The target was a plasmid stabilisation system protein from Lachnospiraceae.

Target sequence: MTYNLIITETANNALDEIVYYIINKLKNPLAAIDFLNEVQSKYENVCVNPEMYEYVRDQRLAEKGYRKIPVDNYVIFYLVNDEKKEIEIHDVFYCRENYGRFL

Starting nanobody, numbered sequentially along the chain: EVQLQASGGGLVQAGGSLRLSCAASGSLSITYTLAWYRQSPGKERELVAKSNVLKIEQADSVKGRFTISNDAAKNTVDLQMNSLKPEDTAVYYCNASPFFGSGDGTNGADVWGQGTQVTVSS

In silico complex, binder last:
């Protein structure tokens, strides 16, 4: 069974900023392409296997059900909505960022 | 909210050229796919060309004649149409959609512009 993917505006904007940085600051459009393909692949996988990734380390967010998908130096936070059969992509952070205060 | 406005249509003789422009009212995400579609009377809307950070695609019927481009200074997505034929007569529409917007479950919203009429006389 494949879950439907729901991506918040916040998560899309975060991905856009990452792509902009790779293309315009790092001058590396091939890396940006690789990053986007990796995200797409991991989104497809999590829609097939919603619980394949670990809970986030922050206990409060983990108790709310937040799990994390690692992509390069970034982590993507998501929730599984089992009632609606949806994967909700909520935000993207640099992996050493203190994200407990943003959710 | 981002809004799109297409312009540049008109009447042109076969073999002529036109440049369509699609102006955005705000900043479009760099990851959006930008596209031009067209619709002739009695037919379904069809893709003409699309562009995103990965690739540019064109319909077979316009390959070699139409070029999609981004003009960051004007905040527009343009369609240069050369060697126009009567069968290119249609209302042309621009579209922006999220990169991850294929399939169901996407929260990103497609944005459509108003159409601009292109008429190619023989």
């Amino acid at each position: 069974m494949t879950y439907n993917l729901i991506i918040t505006e916040t998560a899309n904007n975060a991905l856009d900023e990452i792509v902009y940085y790779i293309i315009n600051k790092l001058k590396n459009p091939l890396a940006a392409i690789d990053f986007l393909n990796e995200v797409q692949s991991k989104y497809e996988n999590v829609c097939v296997n919603p619980e394949m990734y670990e809970y986030v380390r922050d206990q409060r967010l983990a108790e709310k059900g937040y799990r994390k998908i690692p992509v390069d130096n970034y982590v993507i936070f998501y929730l599984v909505n089992d009632e609606k059969k949806e994967i909700e992509i909520h935000d993207v952070f640099y992996c050493r960022e203190n994200y407990g205060r943003f959710l | 909210e981002v809004q799109l406005q297409a312009s540049g249509g008109g009447l042109v003789q076969a073999g002529g050229s036109l440049r369509l422009s699609c102006a955005a009212s705000g900043s479009l995400s760099i990851t959006y796919t930008l596209a031009w579609y067209r619709q002739s009377p009695g037919k379904e809307r069809e893709l003409v060309a699309k562009s995103n950070v990965l690739k540019i695609e064109q319909a077979d019927s316009v390959k070699g004649r139409f070029t999609i481009s981004n003009d960051a200074a004007k905040n527009t997505v343009d369609l240069q149409m050369n060697s126009l034929k009567p069968e290119d007569t249609a209302v042309y529409y621009c579209n922006a959609s999220p990169f991850f917007g294929s399939g169901d479950g996407t929260n990103g919203a497609d944005v459509w512009g108003q159409g601009t009429q292109v008429t190619v006389s023989s």

All structures and outcomes here were predicted by computer, and none has been tested in the laboratory.

The first candidate, Leu54→Trp/Thr106→Ile, ranked worse than the starting nanobody, which remained the baseline. Leu54 in CDR2 had rested against the target's Ile33, while Thr106 in CDR3 had no lasting contact. The edited binder could not be placed reliably on the target, so there were no new contacts to show which edit was responsible.

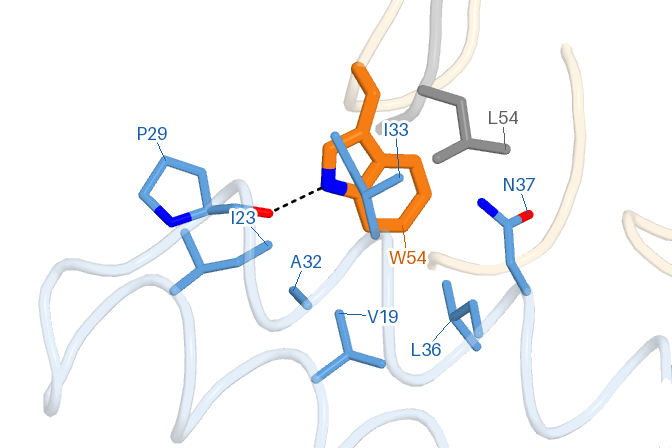
Leu54→Trp, with the old side chain in gray, the new one in orange and target residues, including Ile33 and Leu36, in blue. In every panel, a dashed line is a polar contact in that particular model; the text counts only contacts that most of the models share.

Phe100→Asn/Asn107→Asp was predicted to destabilize the complex. In CDR3, Phe100 had nestled among target residues Ile7, Leu15, Leu36, Val39, Gln40 and Tyr43, and Asn107 had hydrogen-bonded to the backbone of target Ile7. No dependable binding arrangement emerged for the candidate. A small amide is a poor substitute for a ring in a mostly hydrophobic pocket, and aspartate lacks asparagine's side-chain hydrogen-bond donor, so either edit could have hurt.

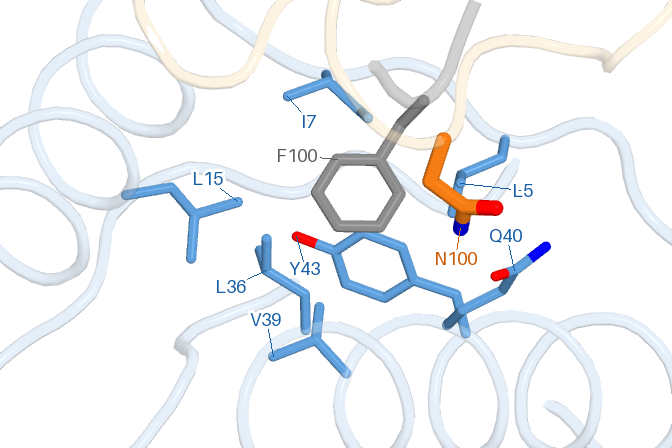
Phe100→Asn among target residues including Leu15, Leu36, Val39 and Tyr43.

Ser29→Lys/Gly105→Ala ranked far better and became the baseline. In CDR1, Ser29's hydrogen bond to target Asp16 gave way to packing by Lys29. Next door, Thr31 gained a further hydrogen bond to that aspartate, and Ile30 traded its packing against target Asp16 for target Ile23. Ala105, like the glycine, made no persistent contact. Lysine may have suited the acidic neighbor, and alanine may have stiffened CDR3, but their contributions could not be separated.

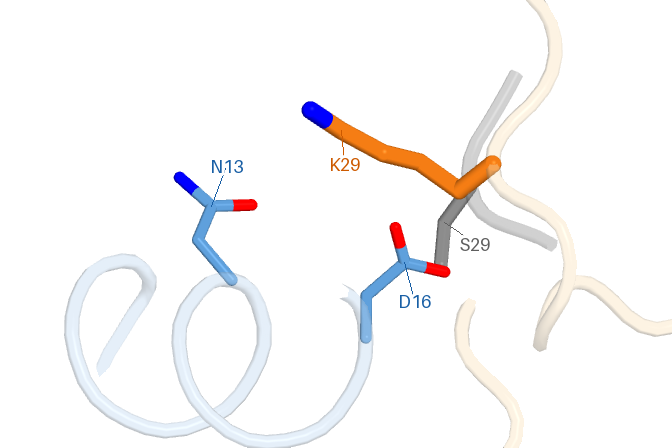
Ser29→Lys beside target Asn13 and Asp16.

On this new baseline, Leu54→Phe underperformed in silico. The ring kept leucine's contact with target Ile33 and added target Leu36, while the binder's Ser102 gained a hydrogen bond to the backbone of target Ile7. These gains did not explain the result, a reminder that a design can touch more of its target and still fit less well.

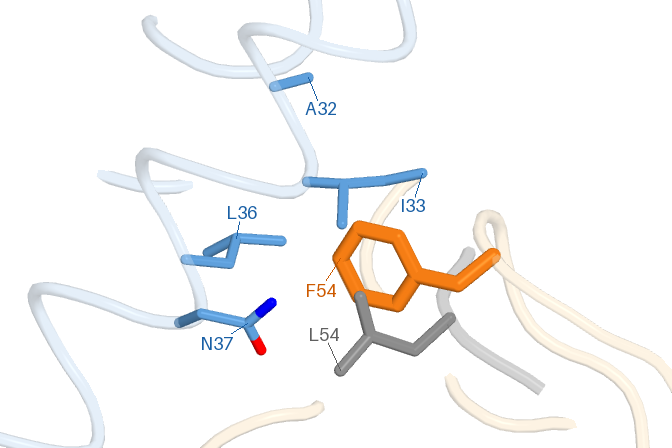
Leu54→Phe with target Ala32, Ile33, Leu36 and Asn37.

Val53→Tyr/Ser102→Phe ranked worse than the baseline. Val53 in CDR2 had only grazed target Ile33 and Leu36, whereas tyrosine lay against both and reached target Ile23 and Ala32. In CDR3, however, Phe102 lost the contact that serine had made with target Ile6. That loss may have outweighed the added packing, or tyrosine may itself have been too bulky.

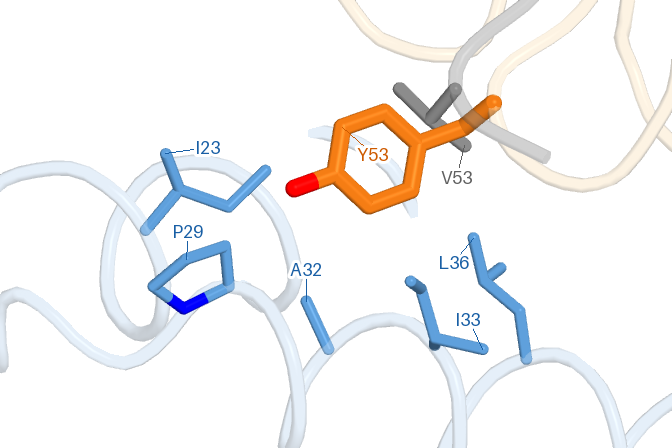
Val53→Tyr near target Ile23, Ala32, Ile33 and Leu36.

Thr31→Arg/Phe100→Tyr was predicted to destabilize the complex severely. Thr31 had hydrogen-bonded to target Asp16 and touched target Val19, while Phe100 had filled its pocket and made a backbone hydrogen bond to target Asn12. The candidate had no trustworthy position on the target. Arginine may have been too long for threonine's place despite its favorable charge, and tyrosine's hydroxyl may have been costly to bury.

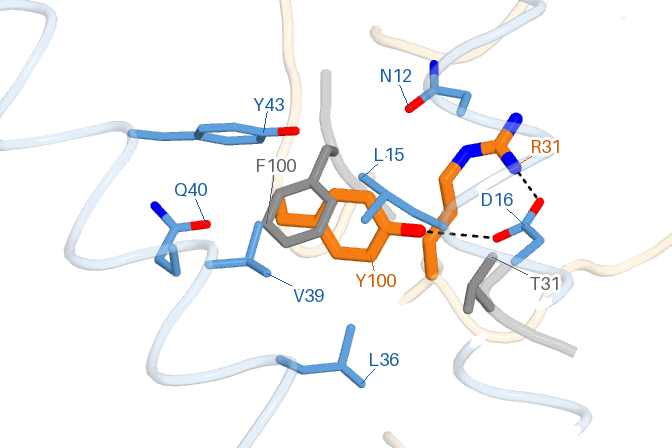
Thr31→Arg and Phe100→Tyr with target residues including Asn12, Asp16, Leu36 and Tyr43.

With Pro98→Val/Ser102→Asp, the design ranked far worse. Pro98 had merely brushed target Asn12, and Ser102 had leaned on target Ile6. After the edits, the prediction did not settle on a convincing complex. Losing proline's rigidity could have altered the shape of CDR3, and a charge at position 102 could have been unwelcome beside the target's strand.

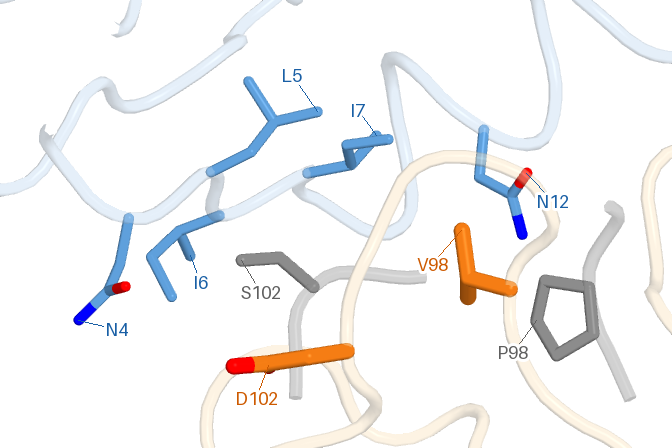
Pro98→Val and Ser102→Asp with target Asn12 and the stretch from Asn4 to Ile7.

The single edit Ile30→Leu underperformed the baseline in silico. Leucine preserved the backbone hydrogen bond to target Asp16 and the packing against target Val19 and Tyr20, but no longer reached target Ile23. Elsewhere, the binder's Leu54 picked up target Asn37 and its Phe99 lost target Leu36. Moving a side-chain branch by one carbon apparently disturbed hydrophobic packing beyond CDR1.

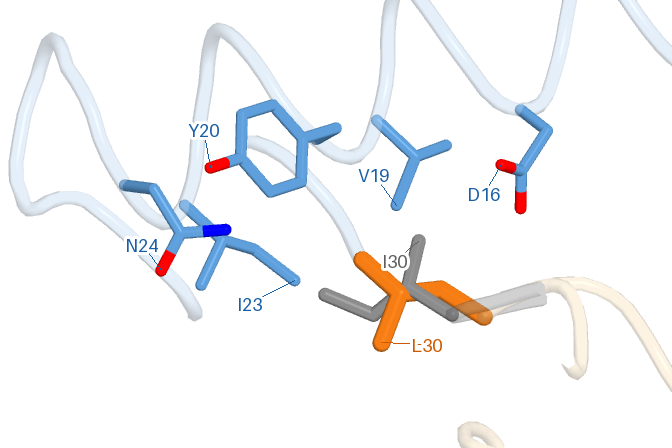
Ile30→Leu facing target Asp16, Val19, Tyr20 and Ile23.

Pro98→Asn/Phe99→Trp ranked far worse. Asn98 formed a hydrogen bond to target Asn12, which proline had hardly reached, and Trp99 sat against target Leu36 as phenylalanine had. The contacts alone did not account for so large a drop. A looser loop without proline and excess bulk at position 99 were both plausible causes.

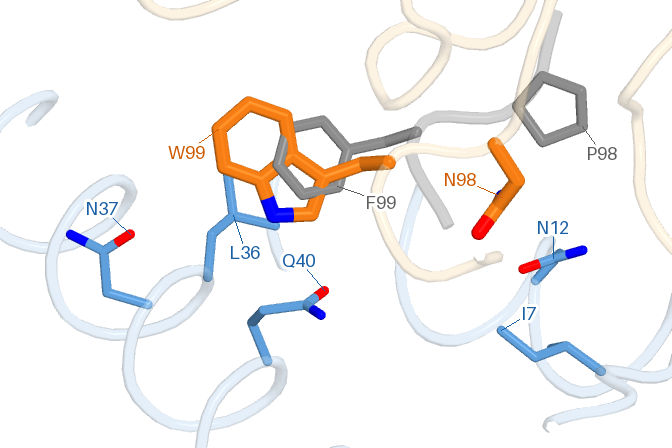
Pro98→Asn and Phe99→Trp near target Asn12, Leu36 and Gln40.

Lys29→His/Phe100→Arg underperformed in silico by a wide margin. His29 both touched and hydrogen-bonded to target Asp16, but Arg100 gave up phenylalanine's extensive packing and only skimmed target Leu5, Ile7 and Tyr43. The binder shifted on the target, and its Ile30 came away from target Tyr20. The likelier cause was the charged arginine, ill-suited to a hydrophobic pocket, although neither edit was tested alone.

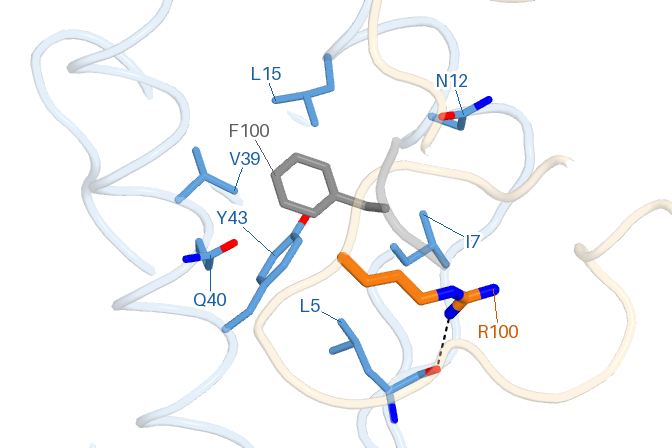
Phe100→Arg with target residues including Leu5, Ile7, Leu15 and Tyr43.

Leu54→Phe/Ser102→Arg was predicted to destabilize the complex greatly. Phe54 again met target Ile33 and Leu36, while Arg102 lost serine's contact with target Ile6, and Ile30 lost target Tyr20. Because Leu54→Phe alone had done less harm on the same baseline, the arginine probably added to the damage.

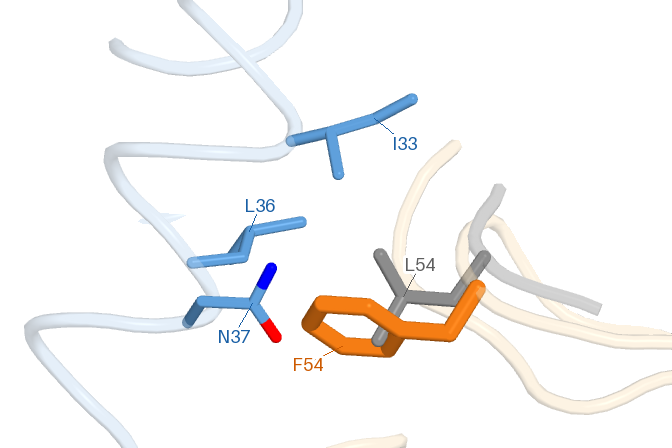
Leu54→Phe alongside target Ile33, Leu36 and Asn37.

Phe99→Leu outperformed the baseline in silico and was carried forward. Leucine lay against target Leu36 just as the ring had, and the neighboring Phe100 ceased to pack against target Ile7. As a lone edit, it could be credited with the gain, though the contacts did not reveal why. One reading is that a smaller aliphatic side chain fitted more comfortably against the target's helix.

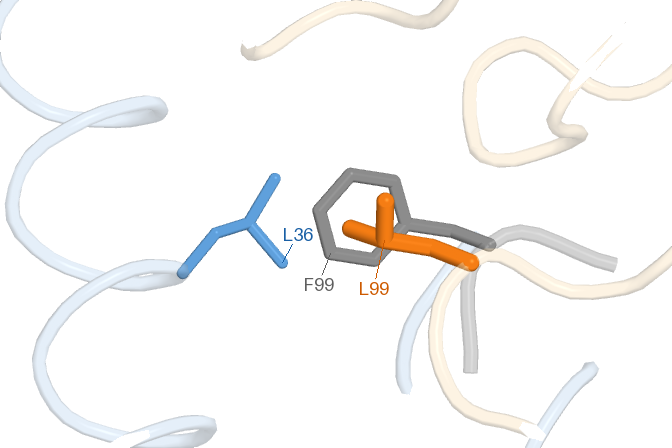
Phe99→Leu next to target Leu36.

Ile30→Leu/Thr106→Arg ranked about level with the updated baseline and was not kept. Leu30 once more lost target Ile23. Where Thr106 had made only glancing contacts, arginine rested on target Ile6 and formed a salt bridge with target Glu86, but also approached the like charge of target Lys84. The gains and penalties may have cancelled.

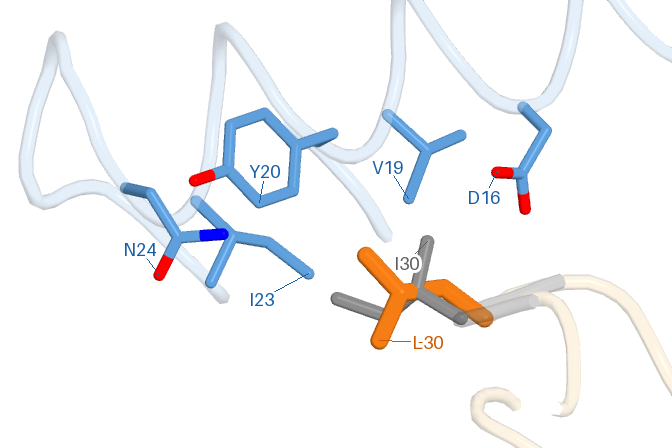
Ile30→Leu with target Val19, Tyr20, Ile23 and their neighbors.

Phe100→Met/Ser102→Arg ranked worse. Methionine reached the same target residues as phenylalanine: Leu15, Leu36, Val39, Gln40 and Tyr43. In this baseline Ser102 hydrogen-bonded to the backbone of target Leu5, and arginine exchanged that bond for a faint touch on target Ile7. The missing bond could explain the result, as could a flexible chain filling the pocket less snugly than a ring.

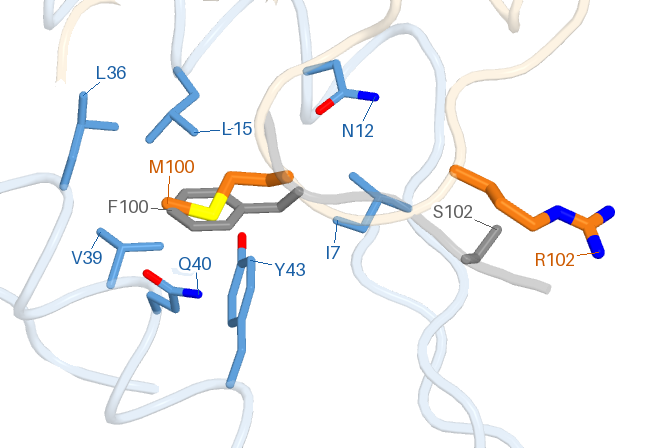
Phe100→Met and Ser102→Arg with target residues including Ile7, Leu15, Val39 and Tyr43.

Gly101→Leu/Thr106→Ile left the predicted stability essentially unchanged, and the baseline stood. Leu101 grazed target Leu5 and Ile7 as glycine had, and Ile106 found no consistent partner. Ser102's hydrogen bond moved from the backbone of target Leu5 to that of target Ile7, while the binder's Gly103 bonded backbone to backbone with target Leu5. The larger hydrophobic side chains seemed to have little to pack against.

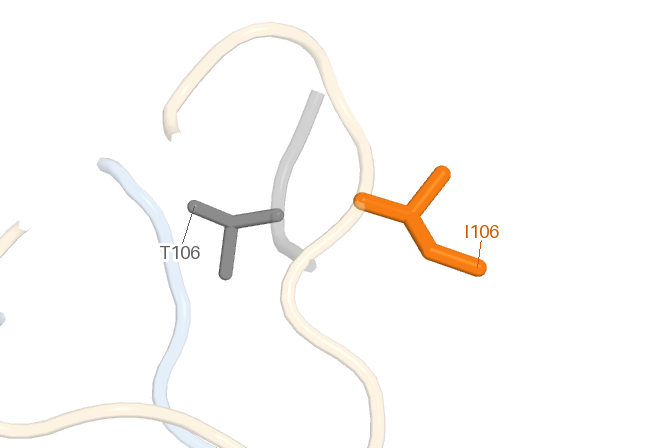
Thr106→Ile, with the old binder laid onto the new pose and no target residue close enough to draw.

Val53→Ile/Gly101→Ala was predicted to stabilize the complex, and both edits entered the baseline. Ile53 turned valine's marginal contact with target Leu36 into real packing. Ala101 only brushed target Leu5 and Ile7, but Ser102 again switched its hydrogen bond to target Ile7, and Gly103 again paired with target Leu5. The same rearrangement had brought no net gain in the previous candidate, which hinted at a role for isoleucine's extra carbon without isolating it.

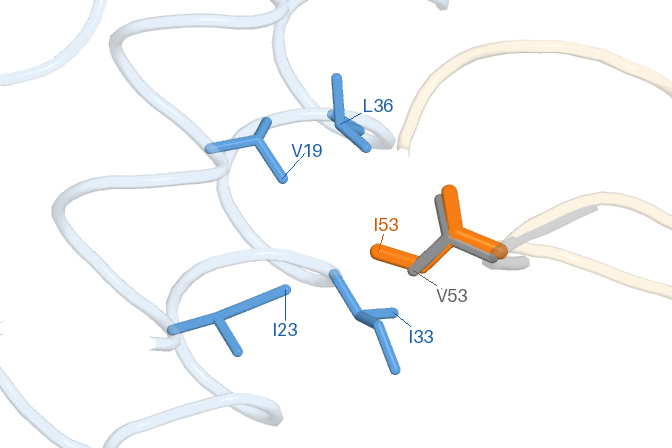
Val53→Ile among target Val19, Ile23, Ile33 and Leu36.

Thr106→Asp/Gly108→Glu performed much like the new baseline in silico and was set aside. Neither CDR3 position held a lasting contact with the target before or after the edits. The added negative charges presumably stayed in solvent, where they made little difference.

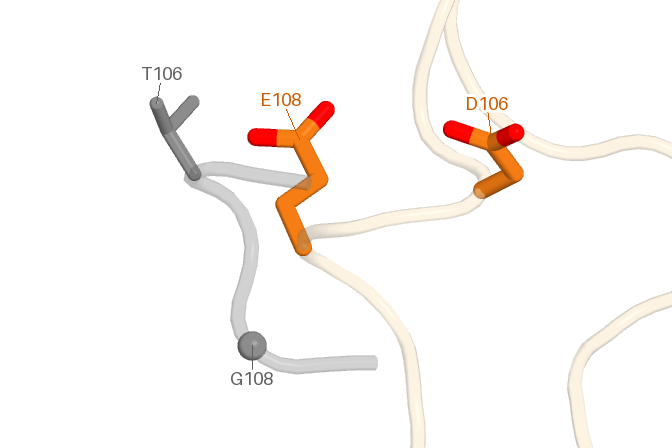
Thr106→Asp and Gly108→Glu, with the old binder overlaid on the new pose and no target residue within drawing range.

Leu28→Ile/Ile30→Leu ranked about the same, so the baseline was retained. Binder position 28 had no steady partner with either side chain. Leu30 kept the backbone hydrogen bond to target Asp16 and the packing against target Val19 and Tyr20, and Thr31 gained contact with target Leu36. Ile30 no longer packed against target Ile23 in this baseline, so leucine perhaps had less to lose than before.

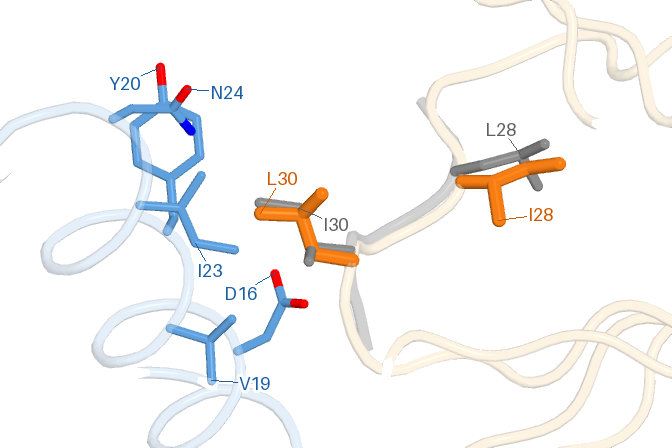
Leu28→Ile and Ile30→Leu with target Asp16, Val19, Tyr20 and Ile23.

Ile53→Leu/Leu99→Trp underperformed in silico. Leu53 lay against target Ile23 instead of target Leu36, and the binder's Leu54 also lost its hold on Leu36, although Trp99 kept contact there. Thinner packing around this target leucine was a plausible cause. Tryptophan at position 99 had now appeared in two poorer candidates, each time with another edit.

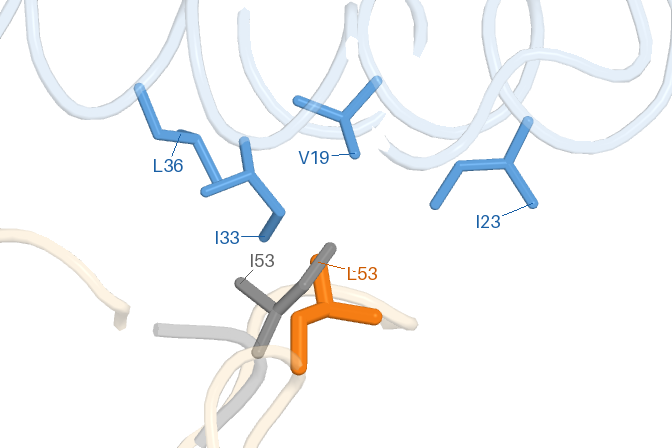
Ile53→Leu amid target Val19, Ile23, Ile33 and Leu36.

The best design overall carried Ser29→Lys/Val53→Ile/Phe99→Leu/Gly101→Ala/Gly105→Ala. It ranked far better than the starting nanobody, and its interface was predicted with moderate confidence.

Final sequence: EVQLQASGGGLVQAGGSLRLSCAASGSLKITYTLAWYRQSPGKERELVAKSNILKIEQADSVKGRFTISNDAAKNTVDLQMNSLKPEDTAVYYCNASPLFASGDATNGADVWGQGTQVTVSS

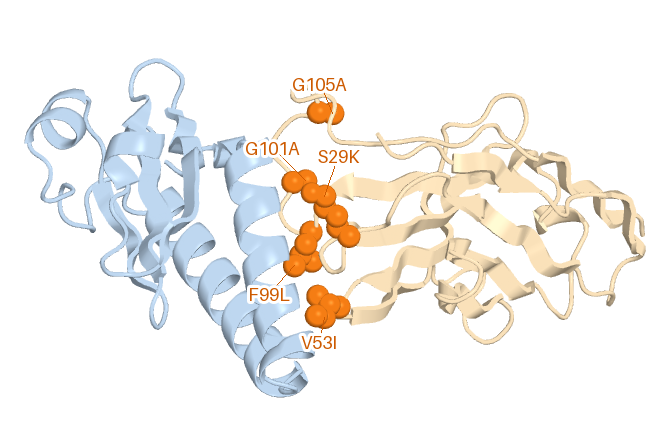
The whole final complex, with the target in pale blue, the binder in pale orange and the side chains that differ from the start as orange spheres.

For this target, the predictions favored a binder that covered the hydrophobic face of the helices with closely sized side chains and hydrogen-bonded to the adjacent strand. Binder Phe100 was the centerpiece, lodged among target Leu15, Leu36, Val39, Gln40 and Tyr43. Every candidate that replaced it, with asparagine, tyrosine, arginine or methionine, fared worse, though each carried a second edit. Around target Ile33 and Leu36, the preference was for medium aliphatic side chains: Ile53, Leu54 and Leu99. Single edits showed leucine ranking above phenylalanine at both 54 and 99.

In CDR1, the favored arrangement gathered Lys29, the backbone of Ile30 and the small, polar Thr31 around target Asp16, with Ile30's side chain covering target Val19 and Tyr20. In CDR3, it kept Ser102, Gly103 and Asn107 to hydrogen-bond with the backbone of target Leu5 and Ile7. Alanines at 101 and 105 accompanied gains without making firm contacts, while binder positions 28, 106 and 108 could be changed in some paired edits with little net effect.

The predictions argued against aromatic bulk at binder positions 53, 54 and 99, polar or charged groups at 100, large or charged residues at 102, and replacing Thr31 or Pro98, with much of that evidence coming from paired edits. Modest adjustments that preserved the hydrophobic anchor and the hydrogen bonds around it generally fared better than large side chains, even those that reached more of the target.